The site considered here on the Bacillales chemotaxis protein CheW posed a problem of mixed chemistry. Hydrophobic side chains from its strands and a helix lay among loops bearing both polar and nonpolar groups, so a binder had to cover nonpolar surface without leaving buried charges or hydrogen-bonding groups unpaired.

The target sequence was: MEDFKAIIFSVGNVKFGIDINRVFSIDRMASVTVLPRLPSYMRGVLELRGEVIPLIDLRQFLLEYDDSEEMNSTRIITVKVDEQPIGLVVDAATDVLNISAHTIQRPNLDYEDISFILGVSKLNEDLLILLDIDKLLENITNLKELLQRI

The starting design, a helical minibinder of 65 residues, was: SRREEFERRYRELVEIVASEFESEEVRRRVVEFAMRYRRFMVRVFLAVYSELFDEAQKNFLRSLL

Predicted structure:
């Protein structure tokens, strides 16, 4: 594992990070077009820079929390999975930090149930949970088909 | 109640992980997060912090999934 820069964001009161090279934009929350028959964690779609992008509420998708509130700090982090842009709704996006690979406490191989956790880092004596975005979103079946319905 | 007993036992394990952080503010935030998002944090505890727990504690954590 090599050193990398991470975008730091909040879900709840805990910090998460993803590789900044996987991030295409960070935008303010805007009006969402709701589509029928979407999973509960999929808020709908919105248009960013001429593209219609599905929104995944990370609070619901990652944490299985039913009650999500929007705040002025709410942000959309756009990533691509198999060339499809996907917007991740988070509570705040605050920093870009260098993460040294040797500071990451990696998961034990015996616990494969949580493959999307790249590891945990203590950053300035704070908890930072690092995510593998490809593995996190592997369970979004039919996303390309859902986008074609737009 | 049985639910209160489970929550108390889980909180005890959460406090073990929280004690790895020097800041009291960080410890409080870790506890609040872990109590609110139990299923996610149990997976993190088992995956990353398993060395802090004996087998009985790990089995209890697995039972919460």
């Amino acid at each position: 594992m090599e050193d990398f820069k991470a975008i730091i964001f909040s879900v709840g009161n805990v910090k998460f990070g993803i590789d900044i090279n996987r991030v295409f934009s960070i935008d303010r929350m805007a009006s969402v077009t709701v589509l029928p028959r979407l999973p509960s964690y999929m808020r709908g779609v919105l248009e960013l820079r001429g593209e219609v992008i599905p929104l995944i509420d990370l609070r619901q998708f990652l944490l299985e929390y039913d009650d999500s509130e929007e705040m002025n700090s709410t942000r959309i982090i756009t990533v691509k999975v198999d060339e499809q842009p996907i917007g991740l709704v988070v509570d705040a996006a605050t920093d870009v930090l260098n993460i040294s690979a040797h500071t990451i406490q990696r998961p034990n191989l015996d616990y494969e149930d949580i493959s999307f956790i790249l590891g945990v880092s203590k950053l300035n004596e704070d908890l930072l949970i690092l995510l593998d975005i490809d593995k996190l979103l592997e369970n979004i079946t039919n996303l390309k088909e859902l986008l074609q319905r737009i | 109640s049985r639910r209160e007993e489970f929550e108390r036992r889980y909180r005890e394990l959460v406090e073990i992980v929280a004690s790895e952080f020097e800041s009291e503010e960080v410890r409080r935030r870790v506890v609040e997060f872990a109590m609110r998002y139990r299923r996610f944090m149990v997976r993190v505890f088992l995956a990353v912090y398993s060395e802090l727990f004996d087998e009985a504690q790990k089995n209890f954590l697995r039972s919460l999934l």

All structures and binding effects described here were computed, and none was measured. A script chose the swaps, and each mutant of the binder was built on and compared with the baseline, the best design up to that point.

## Mutant 1: Phe40 to Met

Phe40, in the binder's third helix, lay against target residues Phe16, Leu62, Leu63, Ile117 and Ile129. Swapping it for Met left the rank essentially unchanged, and the baseline stood. Met kept the target's Phe16 and Leu63 and reached Phe116, suggesting that a flexible hydrophobic chain could substitute for the ring.

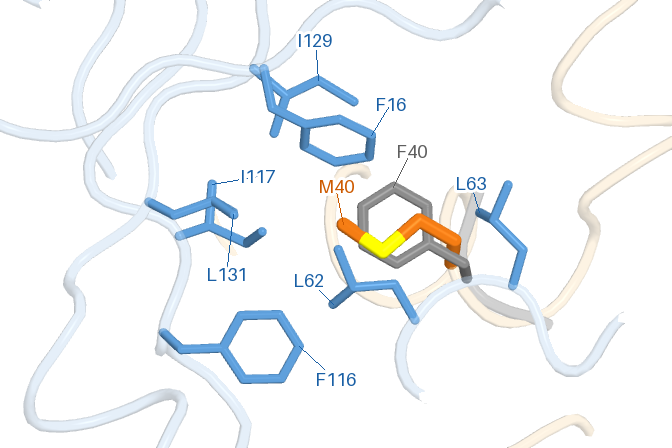
Phe40 to Met, with the old side chain gray, the new one orange and target residues, including Phe16, Leu63 and Phe116, blue. Here and below, any dashes link polar atoms that lie close in one sampled model; the description keeps to bonds found in a majority of the models.

## Mutant 2: Phe21 to Trp, Arg39 to Leu, Phe40 to Tyr

These swaps altered Phe40 along with Arg39, which formed a salt bridge to target Glu64, and loop residue Phe21, which touched target Lys122, Asp126 and Leu127. The mutant ranked lower. It could not be placed reliably on CheW, and the loss could not be assigned to any one swap.

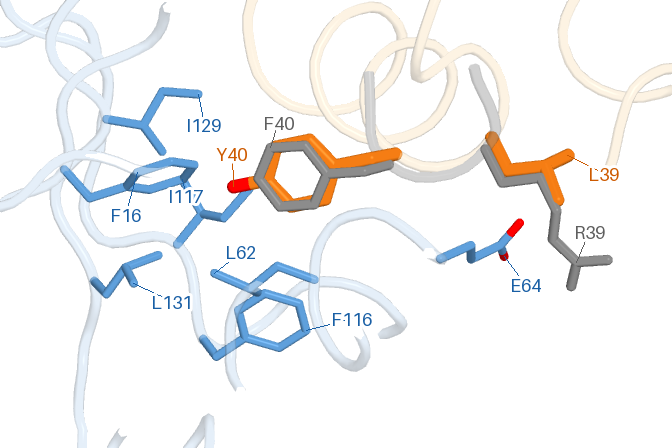
Phe40 to Tyr and Arg39 to Leu, with target Phe16, Leu62 and Glu64.

## Mutant 3: Ser50 to Leu

Ser50, in the third helix, rested against target Tyr111. Leu was predicted to be tolerated but offered no gain and was not kept. It only grazed target Asn108, so its added nonpolar surface probably went unused.

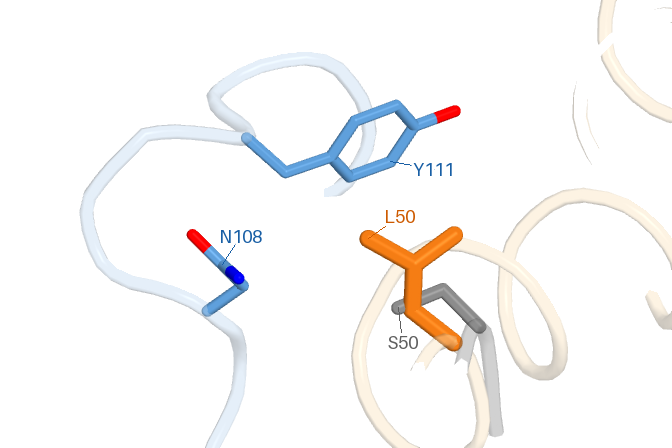
Ser50 to Leu, with target Asn108 and Tyr111.

## Mutant 4: Phe40 to Ser

This swap put a small hydroxyl-bearing side chain where Phe40 had met the target's hydrophobic cluster around Phe16 and Leu63. Predicted affinity was far lower. No dependable binding mode emerged, plausibly because Ser was too short and polar to cover the cluster.

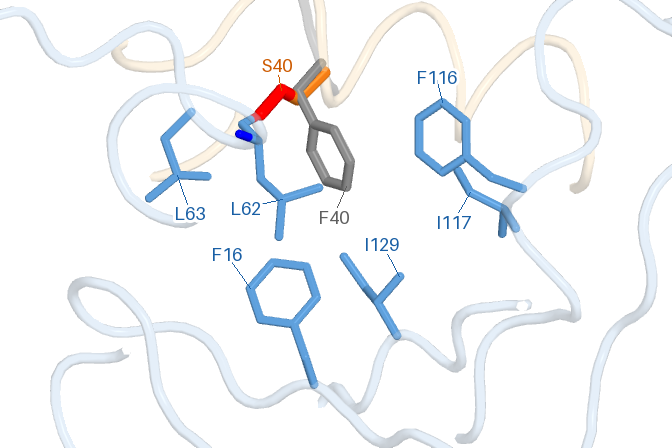
Phe40 to Ser, with target Phe16, Leu63 and Ile129.

## Mutant 5: Phe40 to Leu

Phe40, spanning the target cluster from Phe16 to Ile129, was next replaced by a branched aliphatic residue. The mutant ranked higher and became the baseline. Leu touched target Phe16 and Leu63, and the binder shifted, bringing its Phe21, Phe33 and Tyr37 against target Val120, Leu127 and Val14, respectively. Although a backbone hydrogen bond to target Lys122 was lost, the compact side chain may have allowed a better overall fit.

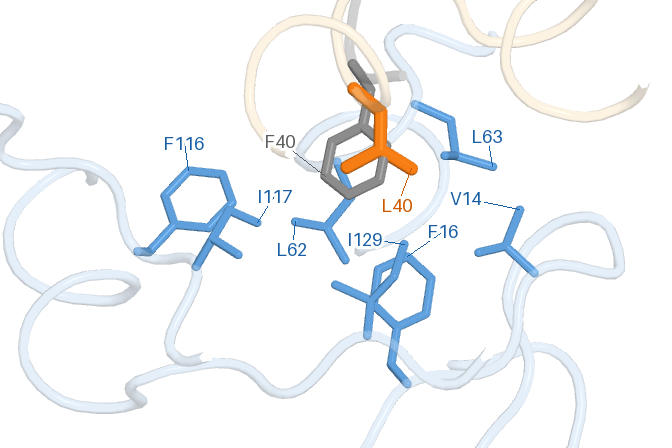
Phe40 to Leu, with target Val14, Phe16 and Leu63.

## Mutant 6: Phe21 to Tyr

Phe21 now lay on target Val120 and Leu127, and Tyr added a hydroxyl to its ring. This mutant was predicted to bind far more weakly. Its position on the target was uncertain, so a penalty for burying the hydroxyl in this setting remained a conjecture.

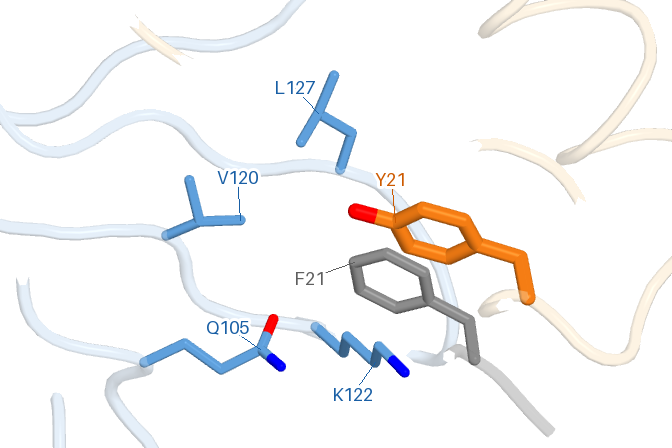
Phe21 to Tyr, with target Val120, Lys122 and Leu127.

## Mutant 7: Phe21 to Tyr, Phe33 to Gln, Arg43 to Lys

The same swap at Phe21 was joined by swaps at Phe33, which touched target Asn13, Val14 and Leu127 from the second helix, and Arg43, which touched target Phe116 from the third. The combination was far superior by the score, and all three were carried forward.

Tyr21 lay on target Leu127, Gln33 hydrogen-bonded to the backbone of target Asn13 while retaining Val14, and Lys43 met target Ile114 and Phe116. Binder Val48 also regained a backbone hydrogen bond to target Gln105. An amide may have suited the exposed target backbone better than a ring, but no swap could be credited individually. Since Tyr21 alone had fared badly, its effect apparently depended on its companions.

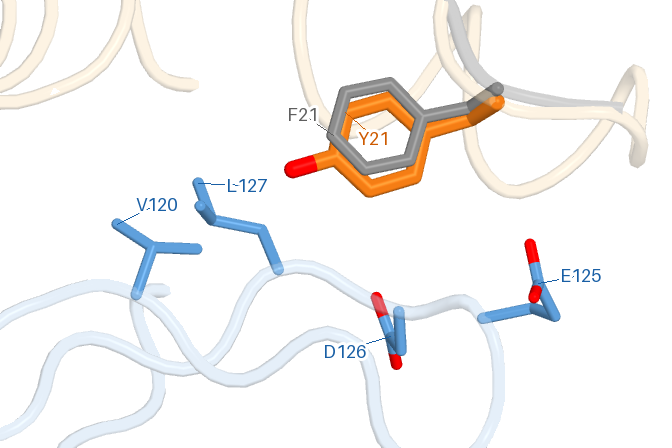
Phe21 to Tyr, with the old binder laid onto the new pose, beside target Val120, Asp126 and Leu127.

## Mutant 8: Tyr21 to Asp

Here a short acid replaced the loop's ring on target Leu127. Predicted affinity was lower. Asp21 formed a salt bridge with target Lys122, but neither it nor binder Met41 now covered target Leu127. The ion pair probably did not repay the lost hydrophobic contact.

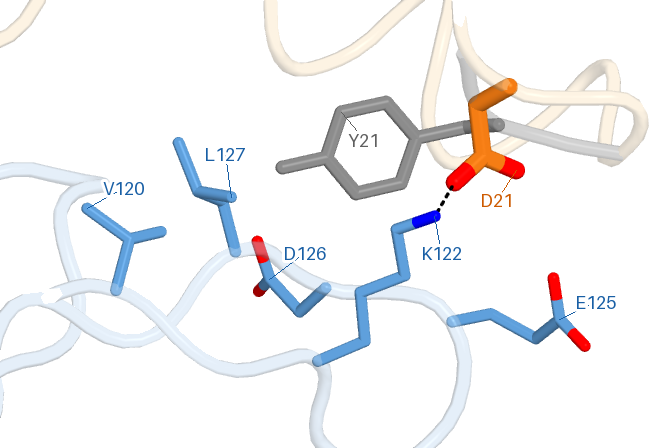
Tyr21 to Asp, with target Lys122 and Leu127.

## Mutant 9: Leu40 to Gln

Leu40, now against target Phe16, Leu63 and Phe116, was exchanged for an amide of similar size. The swap was predicted to be severely damaging, and the complex could not be modelled with confidence. Together with the Ser mutant, this suggested that the cluster disfavored polar groups even when their size was suitable.

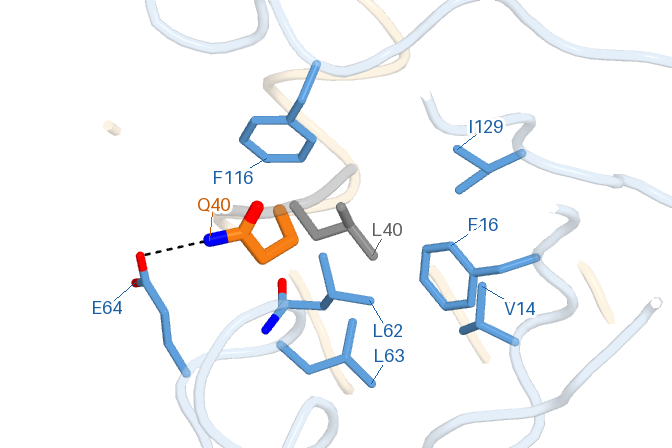
Leu40 to Gln, with target Phe16, Leu63 and Phe116.

## Mutant 10: Val26 to Leu, Glu32 to Leu, Glu51 to Val

In the second helix, Val26 touched target Asp126 and Glu32 brushed target Asn13; in the third, Glu51 lightly met target Gln105 and Asn108. The triple mutant ranked far lower. The binder shifted, with Val51 against target Gln105 and Pro107 and neither new Leu in lasting contact. Binder Met41 and Ala47 lost their packing against target Leu127 and Ile114, respectively, which may have contributed, although the swaps' effects could not be separated.

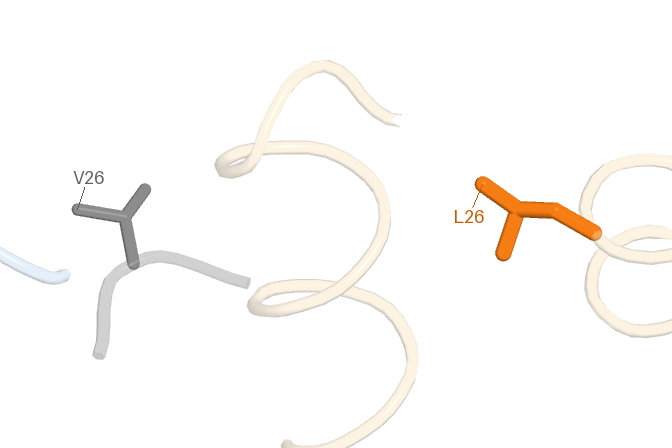
Val26 to Leu, with the old binder laid onto the new pose and no target residue near enough to draw.

## Mutant 11: Tyr21 to Lys, Ala47 to Trp, Val48 to His

Tyr21 covered target Leu127. In the third helix, Ala47 shared a backbone hydrogen bond with target Asn108 and touched Ile114 and Ile117, while Val48 engaged target Gln105, Gly119 and Val120. Replacing all three gave a design far inferior by the score. No reliable arrangement was found; crowding at the closely fitted Ala47 was one possible, untested cause.

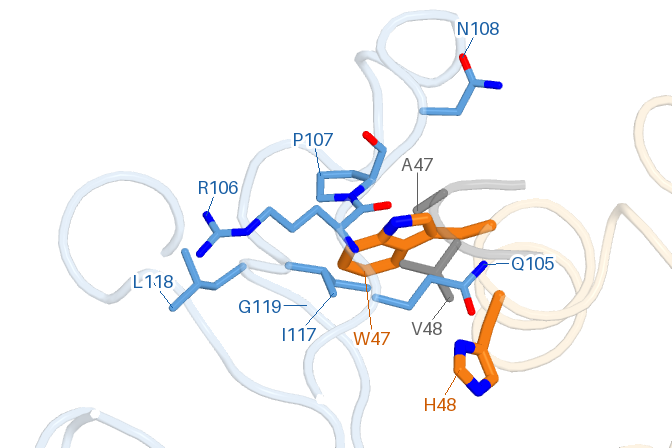
Ala47 to Trp and Val48 to His, with target Gln105, Asn108 and Ile117.

## Mutant 12: Leu40 to Trp

The largest aromatic residue took the place of Leu40 against target Phe16, Leu63 and Phe116. The mutant was predicted to bind much more weakly. Trp additionally reached target Leu62, Ile117 and Ile129, but binder Met41, Lys43 and Val44 lost contact with target Leu127, Phe116 and Ile129, respectively. Its bulk probably gained local contact at the expense of the rest of the helix.

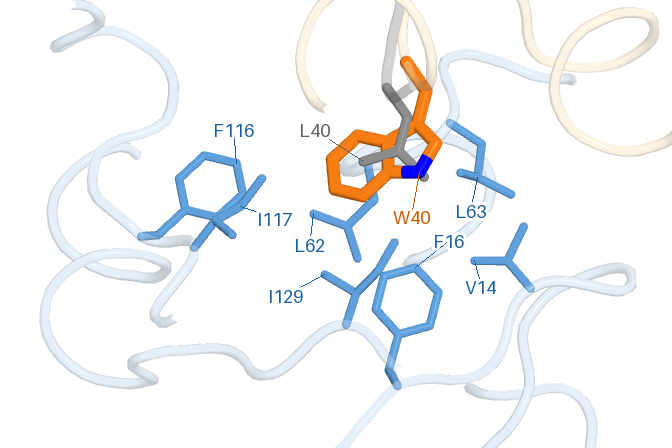
Leu40 to Trp, with target Phe16, Leu62, Ile117 and Ile129.

## Mutant 13: Leu46 to Ile

Leu46, in the third helix, only skimmed target Leu109 and Ile114. With Ile, predicted affinity was about the same, and the baseline was retained. Ile rested on target Tyr111 instead, apparently trading one peripheral contact for another.

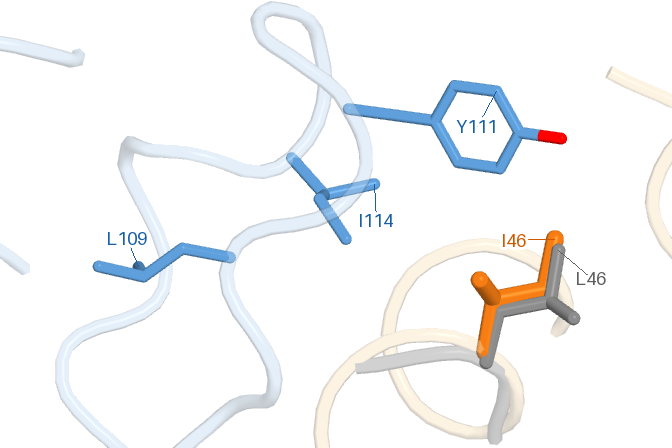
Leu46 to Ile, with target Leu109, Tyr111 and Ile114.

## Mutant 14: Val44 to Ala

Val44, one helical turn beyond Leu40, sat against target Ile117 and Ile129. The Ala mutant ranked lower. Its methyl group scarcely reached those residues or target Val120, suggesting that the branches of Val filled useful space.

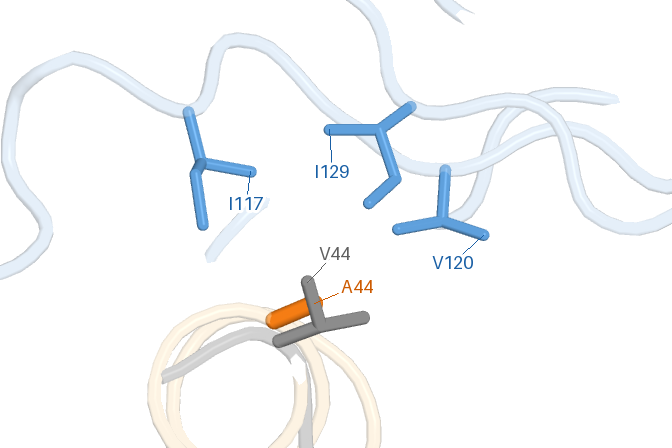
Val44 to Ala, with target Ile117, Val120 and Ile129.

## Mutant 15: Ser50 to Met

In this baseline, Ser50 touched target Leu109. The swap to Met made no appreciable difference to the rank and was not adopted. Met touched the same residue, and, as with Leu earlier, a larger hydrophobic side chain seemed to find little to bury.

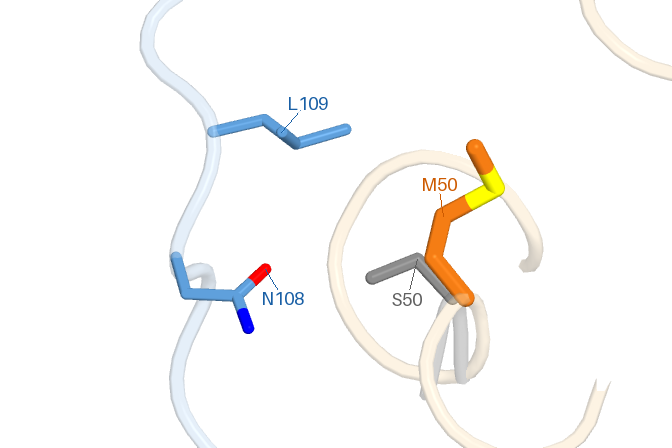
Ser50 to Met, with target Asn108 and Leu109.

## Mutant 16: Tyr37 to Arg

Tyr37, in the loop before the third helix, lay across target Val14, Leu63 and Tyr65. Arg was predicted to be highly damaging. It kept target Val14 and Leu63 and hydrogen-bonded to the Gly12 backbone, but left Tyr65, while binder Val26, Lys43 and Val48 also lost contacts. A ring probably suited this largely nonpolar patch better than a charged chain.

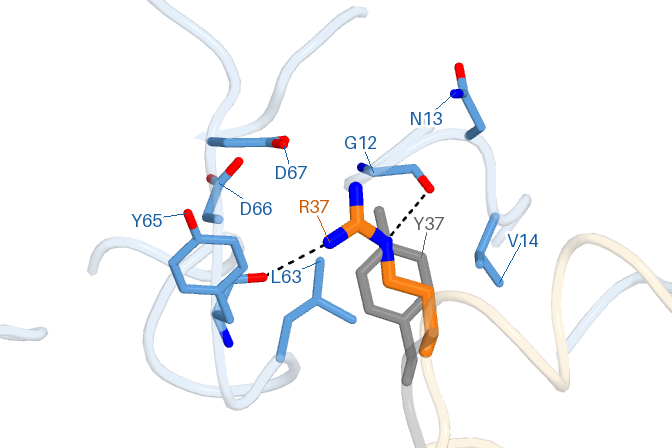
Tyr37 to Arg, with target Gly12, Val14, Leu63 and Tyr65.

## Mutant 17: Glu20 to Arg

Glu20, in the first helix, had no persistent target contact, and this swap reversed its charge. The mutant was predicted to bind more tightly and became the baseline. Arg20 only brushed target Gln105, too little to explain the gain. Elsewhere, binder Ser23 and Glu25 engaged target Glu125, and binder Arg29 hydrogen-bonded to the target's Asn13 backbone, so the benefit may have been indirect.

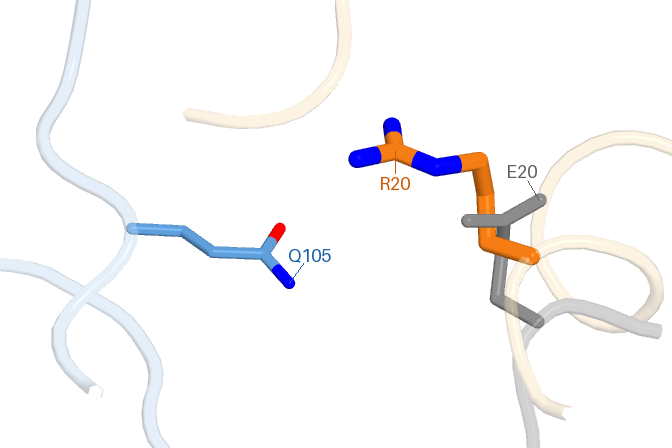
Glu20 to Arg, with target Gln105.

## Mutant 18: Val26 to Glu, Lys43 to Arg, Asp54 to Glu

Val26 now touched target Lys122 and Glu125, Lys43 lay along target Ile114 and Phe116, and loop residue Asp54 had no stable partner. Together, the swaps gave a far lower predicted affinity. The mutant's placement was unresolved. Repulsion between Glu26 and target Glu125 was conceivable, but no variant isolated it.

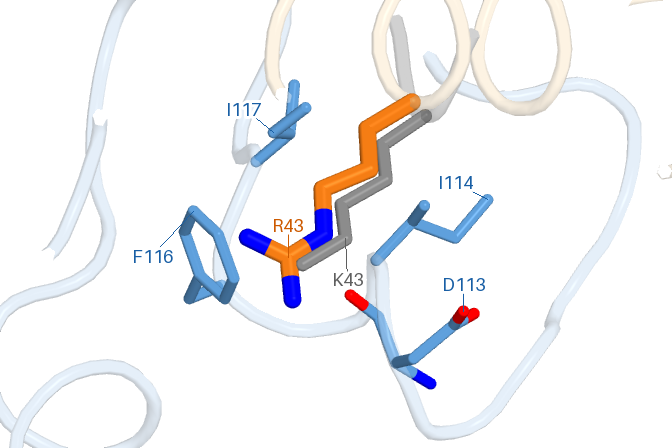
Lys43 to Arg, with target Asp113, Ile114 and Phe116.

## The final design and the preferences of the site

Mutant 17 was the best design overall and ranked far higher than the start. It carried Glu20 to Arg, Phe21 to Tyr, Phe33 to Gln, Phe40 to Leu and Arg43 to Lys, and its interface was predicted with confidence.

Its sequence was: SRREEFERRYRELVEIVASRYESEEVRRRVVEQAMRYRRLMVKVFLAVYSELFDEAQKNFLRSLL

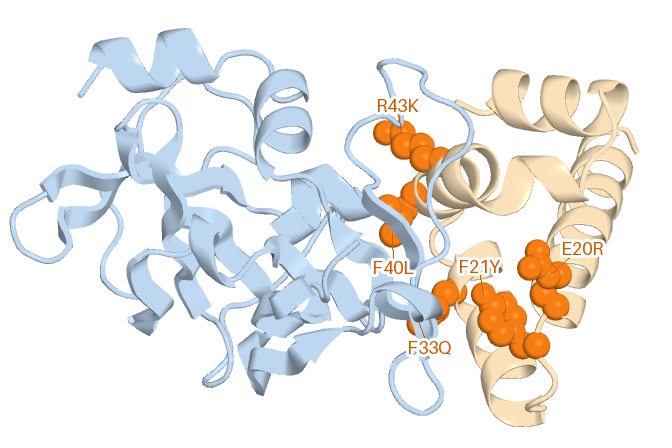
The final complex, with the target pale blue, the binder pale orange and side chains that differ from the start as orange spheres.

The predictions favored an interface built on hydrophobic side chains of moderate size in the binder's third helix: Leu40 against target Phe16 and Leu63, and Val44 against target Ile129. Binder Ala47 and Val48 extended that surface, although neither was tested alone. Rings were preferred to the charged residues tried at binder positions 21 and 37, facing target Leu127 and Tyr65. Tyr21 was favored only alongside Gln33, which bonded to the target's Asn13 backbone, and Lys43. Arg was preferred to Glu at binder position 20, while positions 46 and 50 tolerated the hydrophobic swaps tried.

The changes to avoid, according to the predictions, were polar or oversized side chains at position 40, truncation at 44, and new polar bonds made at the cost of aromatic packing at 21 or 37.